Interviewer: The target is the flagellar export chaperone FliS from a Clostridiales bacterium, with this sequence: MDNRRKFLSQEYLKQKVMTANPAELIVILVESCIKNLKLAEIYYTEQKSIDKTNSCLIKSQDIIIELINCLDMNISLSSQLLEIYNFLLSSIRKINIKKDFSKMQDLLDILNSMRDTWEQIATLPSASPAASTPSFVSEVG

The starting binder is: SKKKVKAFKKAFKKFLKRLKKFLKKGDDDEEDKEEIKEMFSELLDLYEEVMKELKKSGDDAKIFEIQFKLLMLRLFFSIFLN

In silico complex, binder last:
Amino acid sequence: MDNRRKFLSQEYLKQKVMTANPAELIVILVESCIKNLKLAEIYYTEQKSIDKTNSCLIKSQDIIIELINCLDMNISLSSQLLEIYNFLLSSIRKINIKKDFSKMQDLLDILNSMRDTWEQIATLPSASPAASTPSFVSEVG
Amino acid sequence: SKKKVKAFKKAFKKFLKRLKKFLKKGDDDEEDKEEIKEMFSELLDLYEEVMKELKKSGDDAKIFEIQFKLLMLRLFFSIFLN
Repeated sequence: MDNRRKFLSQEYLKQKVMTANPAELIVILVESCIKNLKLAEIYYTEQKSIDKTNSCLIKSQDIIIELINCLDMNISLSSQLLEIYNFLLSSIRKINIKKDFSKMQDLLDILNSMRDTWEQIATLPSASPAASTPSFVSEVG
Repeated sequence: SKKKVKAFKKAFKKFLKRLKKFLKKGDDDEEDKEEIKEMFSELLDLYEEVMKELKKSGDDAKIFEIQFKLLMLRLFFSIFLN
């Protein structure tokens, strides 16, 4: 009964992820990245498990690569997002190579701020923007 | 620059709150549009001041954190408002 209930719960979560809007998907990815970075530090400092540390840092890198792969380079803002994502990716790789977690909090602060920003923007209504687009949007240059 | 970063984050949150109210109302009120435009212009002024100071100090992590907030707002306008 527990295994069947767990299996059905995992299938429900898979369907929810597949139907989540783009902002919700990014939040899920960023939260998973944060979780793996925190676990990597715990595995290294408390359990002294290099294999689990590496696995968590690789998963964190794969999440950033997925965000990069989601970029549409036909959108002019995507090059600036790519710079930010490359900084995050480089930061994780430096931690992994050096096993130096001294700057982990700086990295987590950025990721937490990204999650908070996406969550705030996800609360914006998308149903009404066509009637009321402010003219200054084209001036963000 | 820690003080100006805090001011920018406060102005960013205030702008999003006002934008949310405007979008939920869904009207063509020109005073509302002008208020949003003025708040965004003020936000951009703070952004430029903060980025100028952060670039002098070389705090790359904070630079990217602040840059991301504005980029997400601009991306929202591009995707949802064309």

Designer: Every structure and binding change here is a computed prediction, with nothing measured in a lab.

Interviewer: The first mutant swaps L to I at position 81, where the binder's leucine grazes target P129 and T133. Is that affinity-enhancing, affinity-reducing or neutral?

Designer: Affinity-reducing, by prediction, so the start remains the running best. No reliable pose emerges, and such faint contacts don't explain why.

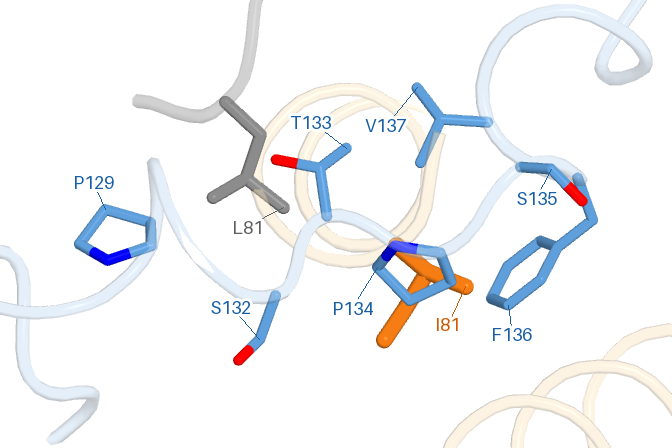
L to I at position 81 near target P129 and T133, overlaid on the earlier pose, with the old side chain gray, the new orange and target residues blue. Throughout, dashed lines are the polar contacts of just the one model drawn; a bond that most other predictions lack is treated as absent in the text.

Interviewer: Take L to V at position 23, F to Y at 64 and K to M at 69. Binder L23 touches target L124 and P125, F64 meets target E83, I84 and F87, and K69 hydrogen-bonds to target T117. Is binding increased, decreased or unchanged?

Designer: Predicted binding decreases, and the placement becomes uncertain. Methionine cannot keep lysine's hydrogen bond and valine has less reach, but no swap can be singled out.

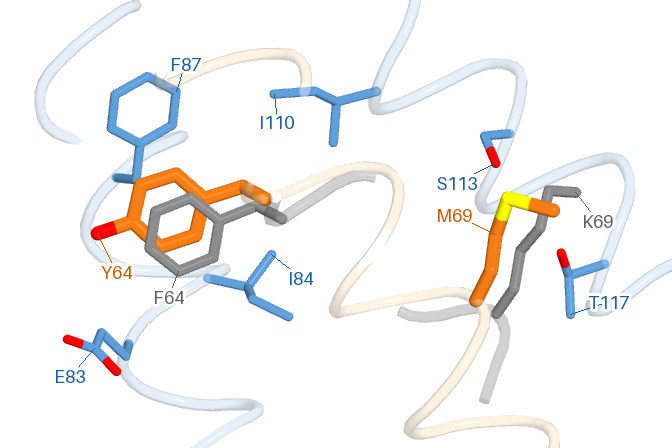
F to Y at position 64 and K to M at 69, with target E83, I84, F87 and T117.

Interviewer: Would F to Y at position 22 help or hurt? The phenylalanine has no consistent target contact.

Designer: Neither, really, in the prediction, and it isn't kept. Tyrosine also stays off the target. Binder E65 loses its hydrogen bond to target S113, apparently at little cost.

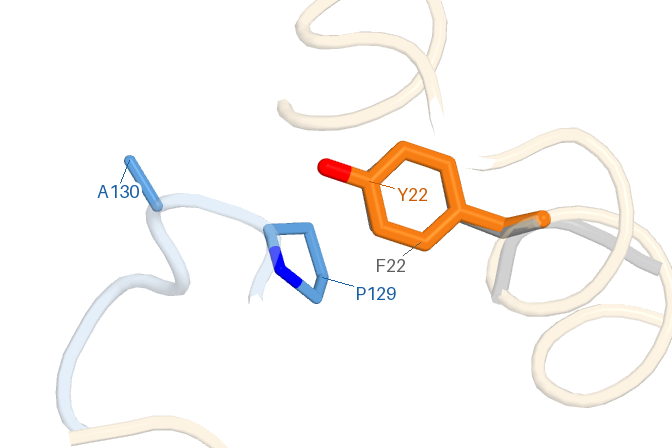
F to Y at position 22 near target P129 and A130, with the old binder overlaid on the new pose.

Interviewer: How would you categorise F to E at position 12, A to M at 61, L to T at 71 and L to Y at 75? On the target, the originals touch, respectively, T117; I110; L77, Q80 and L81; and L77.

Designer: As affinity-reducing in the model, with no dependable pose. Several nonpolar contacts change size or polarity together, which may spoil the fit, though the blame can't be divided.

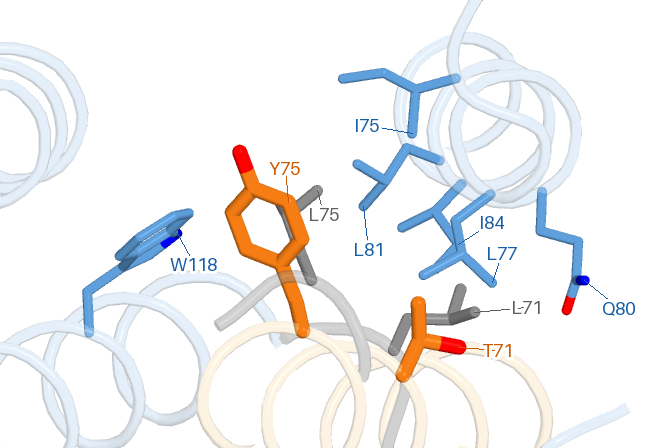
L to T at position 71 and L to Y at 75, overlaid on the earlier pose beside target L77, Q80 and L81.

Interviewer: Classify F to K at position 64 alone, replacing the ring against target E83, I84 and F87.

Designer: Predicted binding increases, making this the running best. Lysine keeps target I84 and F87 but gives up E83. Its carbon chain probably supplies enough nonpolar surface while the charged tip stays in water.

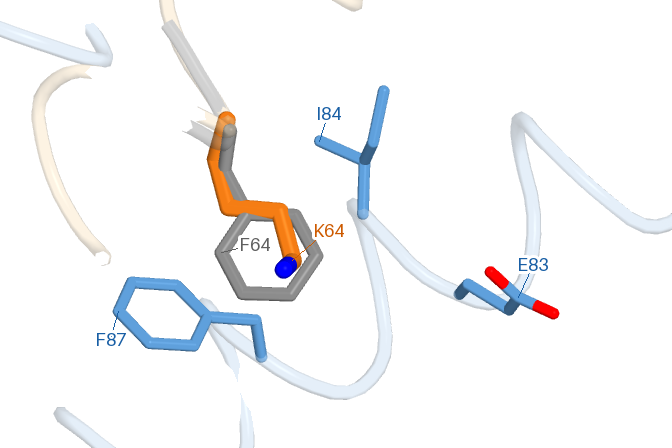
F to K at position 64, with target E83, I84 and F87.

Interviewer: Would F to Y at position 12, L to F at 16 and F to E at 68 help or hurt? Binder F12 touches target T117, L16 meets target Q120 and I121, and F68 nestles among target L81, I84, M114 and T117.

Designer: They are predicted to hurt badly, leaving no trustworthy pose. Burying glutamate's charge in that largely hydrophobic patch is a plausible cause, but the other swaps may contribute.

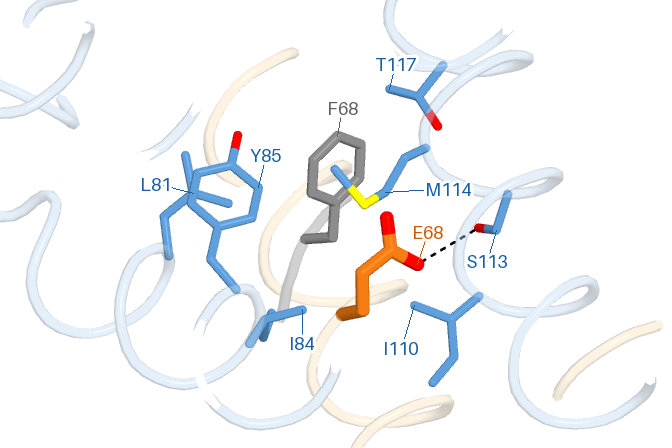
F to E at position 68, with target L81, I84, M114 and T117.

Interviewer: Consider E to K at position 34, D to E at 60, E to Q at 65 and L to M at 75. Binder E34 is off the interface, while the others touch target F87, S113 and L77, respectively. Which category?

Designer: Affinity-enhancing, as modelled, and all four enter the running best. Binder K34 stays clear, E60 keeps target F87, Q65 adds target D109 and I110, and M75 adds target L81. The pose moves: binder K64 gains target I110, while binder K37 and F40 leave target F136 and binder R74 leaves target L77. Removing a negative charge near target D109 could help, as could methionine's flexible reach, but neither is isolated.

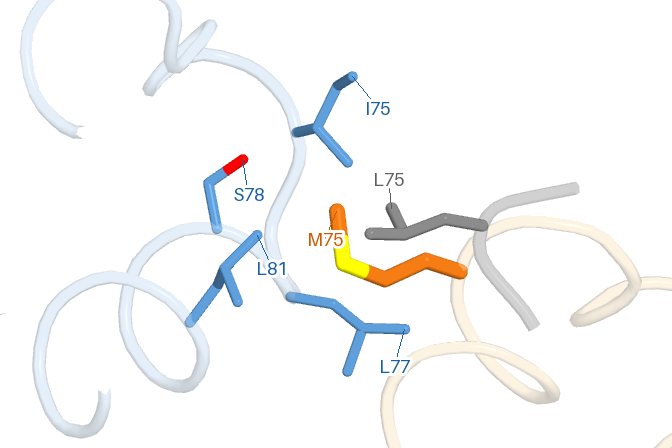
L to M at position 75, with target L77, S78 and L81.

Interviewer: What does L to V at position 23 do to binding by itself? That leucine now rests on target P125.

Designer: Predicted binding drops sharply, with no convincing placement, so leucine stays. Valine is shorter and less comfortable in a helix, so it may fail to reach the proline.

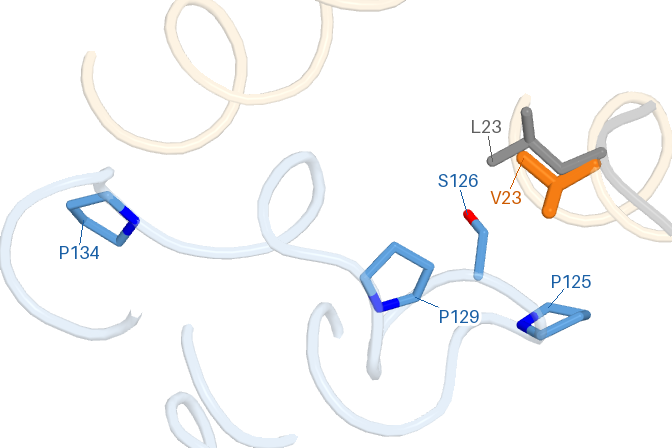
L to V at position 23, with target P125 and S126.

Interviewer: Would E to L at position 60, Q to V at 65, F to I at 80 and N to E at 82 help or hurt? Binder E60 touches target F87, Q65 meets target D109, I110 and S113, and the other two have no lasting contact.

Designer: Neither, by prediction, so the running best stands. Binder L60 keeps target F87, V65 keeps target I110 and S113, and I80 and E82 remain uninvolved. Binder K20 loses target T123, and K69 no longer nestles against target T117. Positions 60 and 65 look tolerant, although gains and losses could be cancelling.

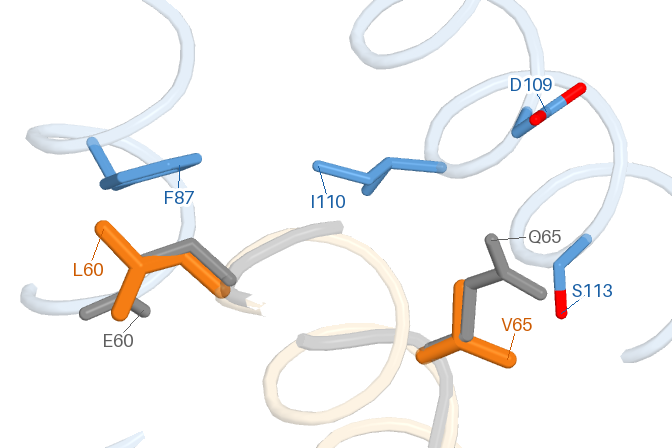
Q to V at position 65 and E to L at 60, with target F87, D109, I110 and S113.

Interviewer: Categorise K to L at position 20, where the lysine lies along target T123 and L124.

Designer: Strongly affinity-reducing in the prediction, and the pose is unresolved. Lysine's long chain and polar tip may suit this mixed surface better than a shorter, branched hydrocarbon.

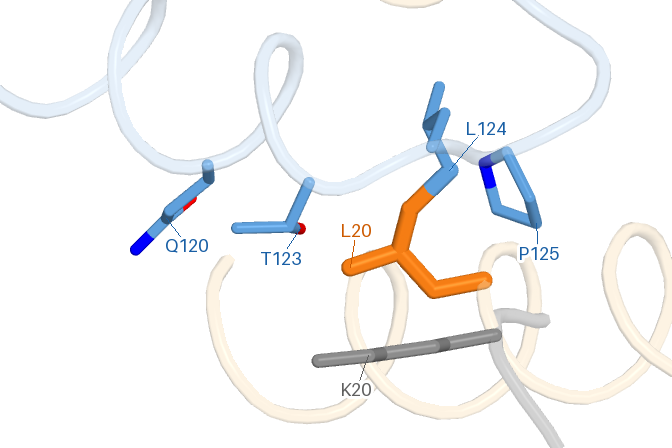
K to L at position 20, with target T123, L124 and P125.

Interviewer: Classify K to Y at position 69, replacing the lysine that touches and hydrogen-bonds to target T117.

Designer: Modelled binding is decreased, so lysine stays. Tyrosine bonds to target S113 instead, and the binder repositions. Binder K20 gains hydrogen bonds to target Q120 and T123, and binder A61 meets target F87. However, binder A61 and K64 lose target I110, and binder Q65 loses target D109. The extra hydrogen bonds apparently don't repay the lost fit.

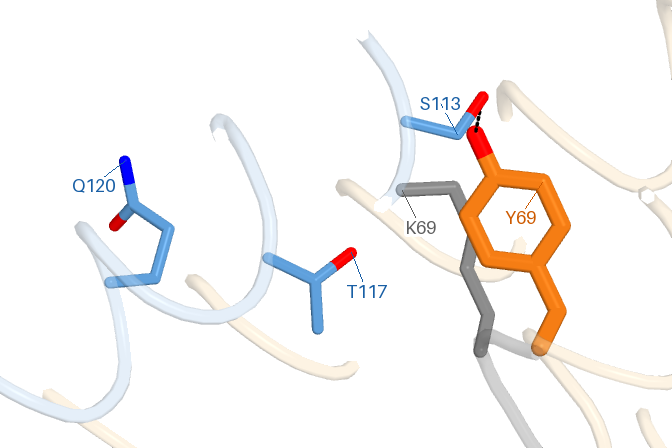
K to Y at position 69, with target S113, T117 and Q120.

Interviewer: Would L to N at position 71 help or hurt? The leucine sits against target L77, Q80 and L81.

Designer: It is expected to hurt greatly, and no credible pose remains. A polar amide is probably a poor partner for the target's two leucines.

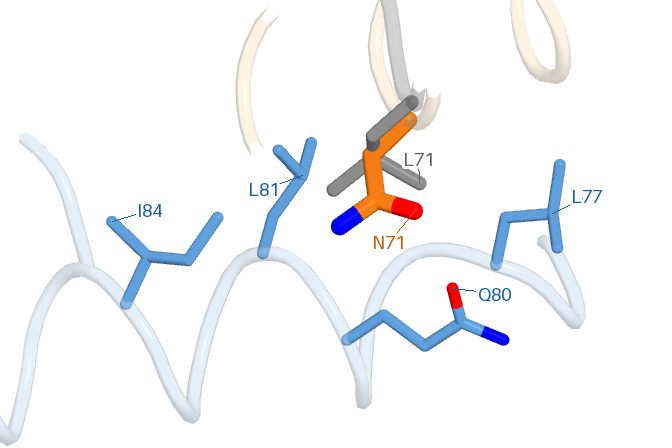
L to N at position 71, with target L77, Q80 and L81.

Interviewer: Where does S to A at position 57 fall? This serine, in the binder's second helix, has no regular target contact.

Designer: It is predicted to be affinity-enhancing and joins the running best. Alanine doesn't engage the target either, but the pose adjusts: binder F76 gains target L124, while binder M72 loses target I121. Alanine's preference for helices may steady the binder, though the contacts don't explain the gain.

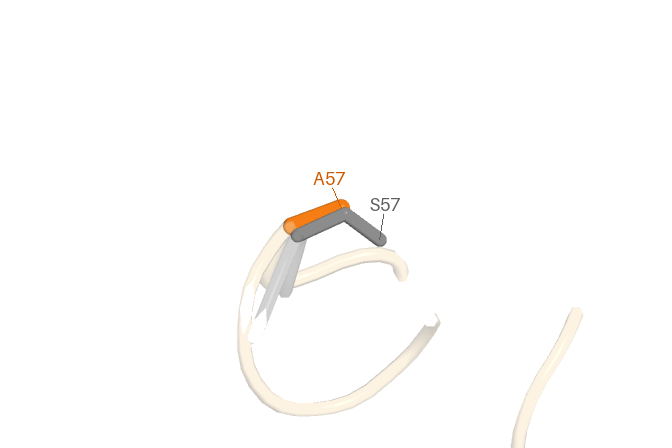
S to A at position 57, with no target residue close enough to draw.

Interviewer: Classify L to K at position 71, again replacing the leucine against target L77, Q80 and L81.

Designer: Computed binding is greatly decreased, without a settled pose. Together with asparagine, this suggests the site needs a hydrophobic side chain. Unlike position 64, it may leave no room for a charged tip to escape.

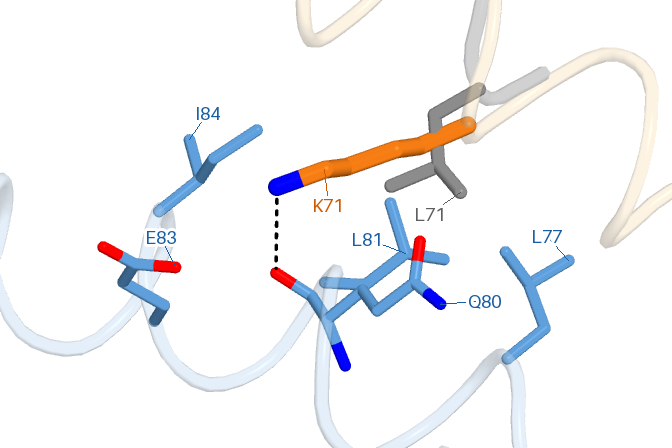
L to K at position 71, with target L77, Q80, L81 and I84.

Interviewer: With A57 in the binder, would K to L at position 20 help or hurt? The lysine still touches target T123 and L124.

Designer: It is again predicted to hurt severely, with no clear placement. The preference for lysine holds in both backgrounds, perhaps because leucine lacks both its reach and its polar end.

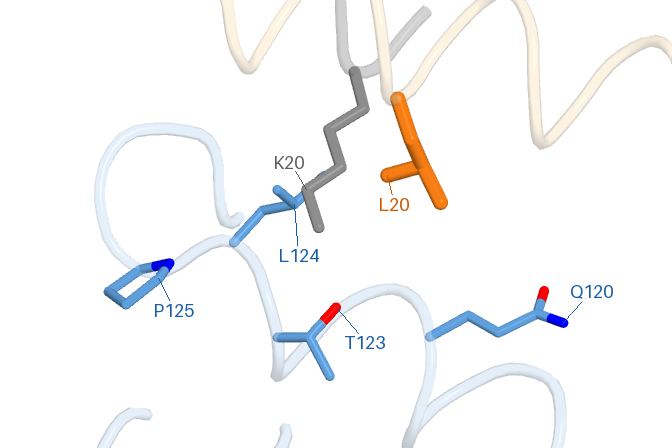
K to L at position 20, with target Q120, T123 and L124.

Interviewer: Categorise K to A at position 21, I to Q at 79 and F to Y at 80. Only binder F80 has a persistent contact, with target S126.

Designer: Strongly affinity-enhancing, by prediction, and all three are kept. None of the new residues holds a contact, but the binder resettles. Its L19 gains target L124, its M72 regains target I121, and its F76 trades target L124 for W118. Better hydrophobic seating may explain the gain, but no individual swap can take credit.

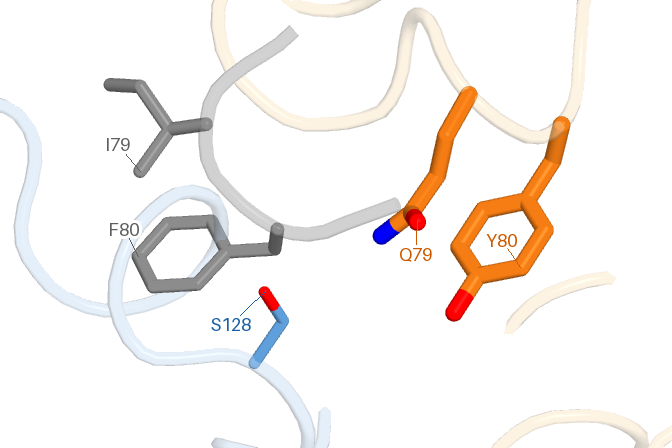
I to Q at position 79 and F to Y at 80 near target S128, with the old binder overlaid on the new pose.

Interviewer: Which design is best overall?

Designer: That last mutant, predicted to bind far better than the start, with a confidently modelled interface: SKKKVKAFKKAFKKFLKRLKAFLKKGDDDEEDKKEIKEMFSELLDLYEEVMKELKKAGDEAKIKQIQFKLLMLRMFFSQYLN

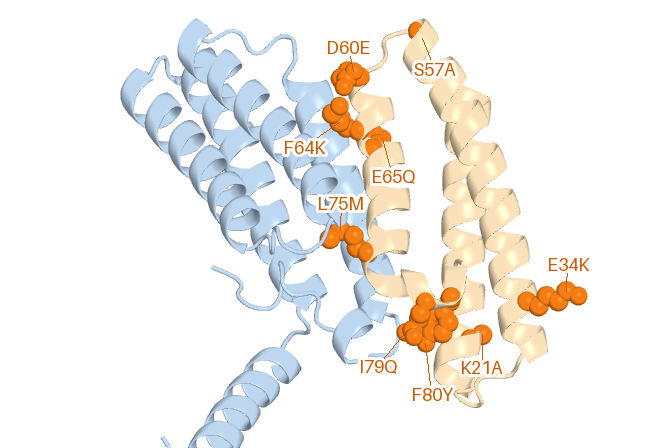
The final complex, with the target pale blue, the binder pale orange and side chains that differ from the start as orange spheres.

Interviewer: What does this target want from a binder?

Designer: The predictions favor a hydrophobic face on the binder's third helix, with F68, L71, M72, M75 and F76 covering target L77, L81, I84, M114, W118 and I121. Beside it, they favor long polar side chains: binder K64 against target F87 and I110, Q65 by target D109 and S113, and K69 hydrogen-bonding to target T117.

From the first helix, they favor binder L19 on target L124, L23 reaching target P125, and K20, which in the final model hydrogen-bonds to the backbone of target T123. Swaps away from the interface also deserve attention, since they can reseat these contacts.

They argue against polar or charged residues at binder position 71, leucine at 20, valine at 23, tyrosine at 69, isoleucine at 81 and, less certainly, a negative charge at 68.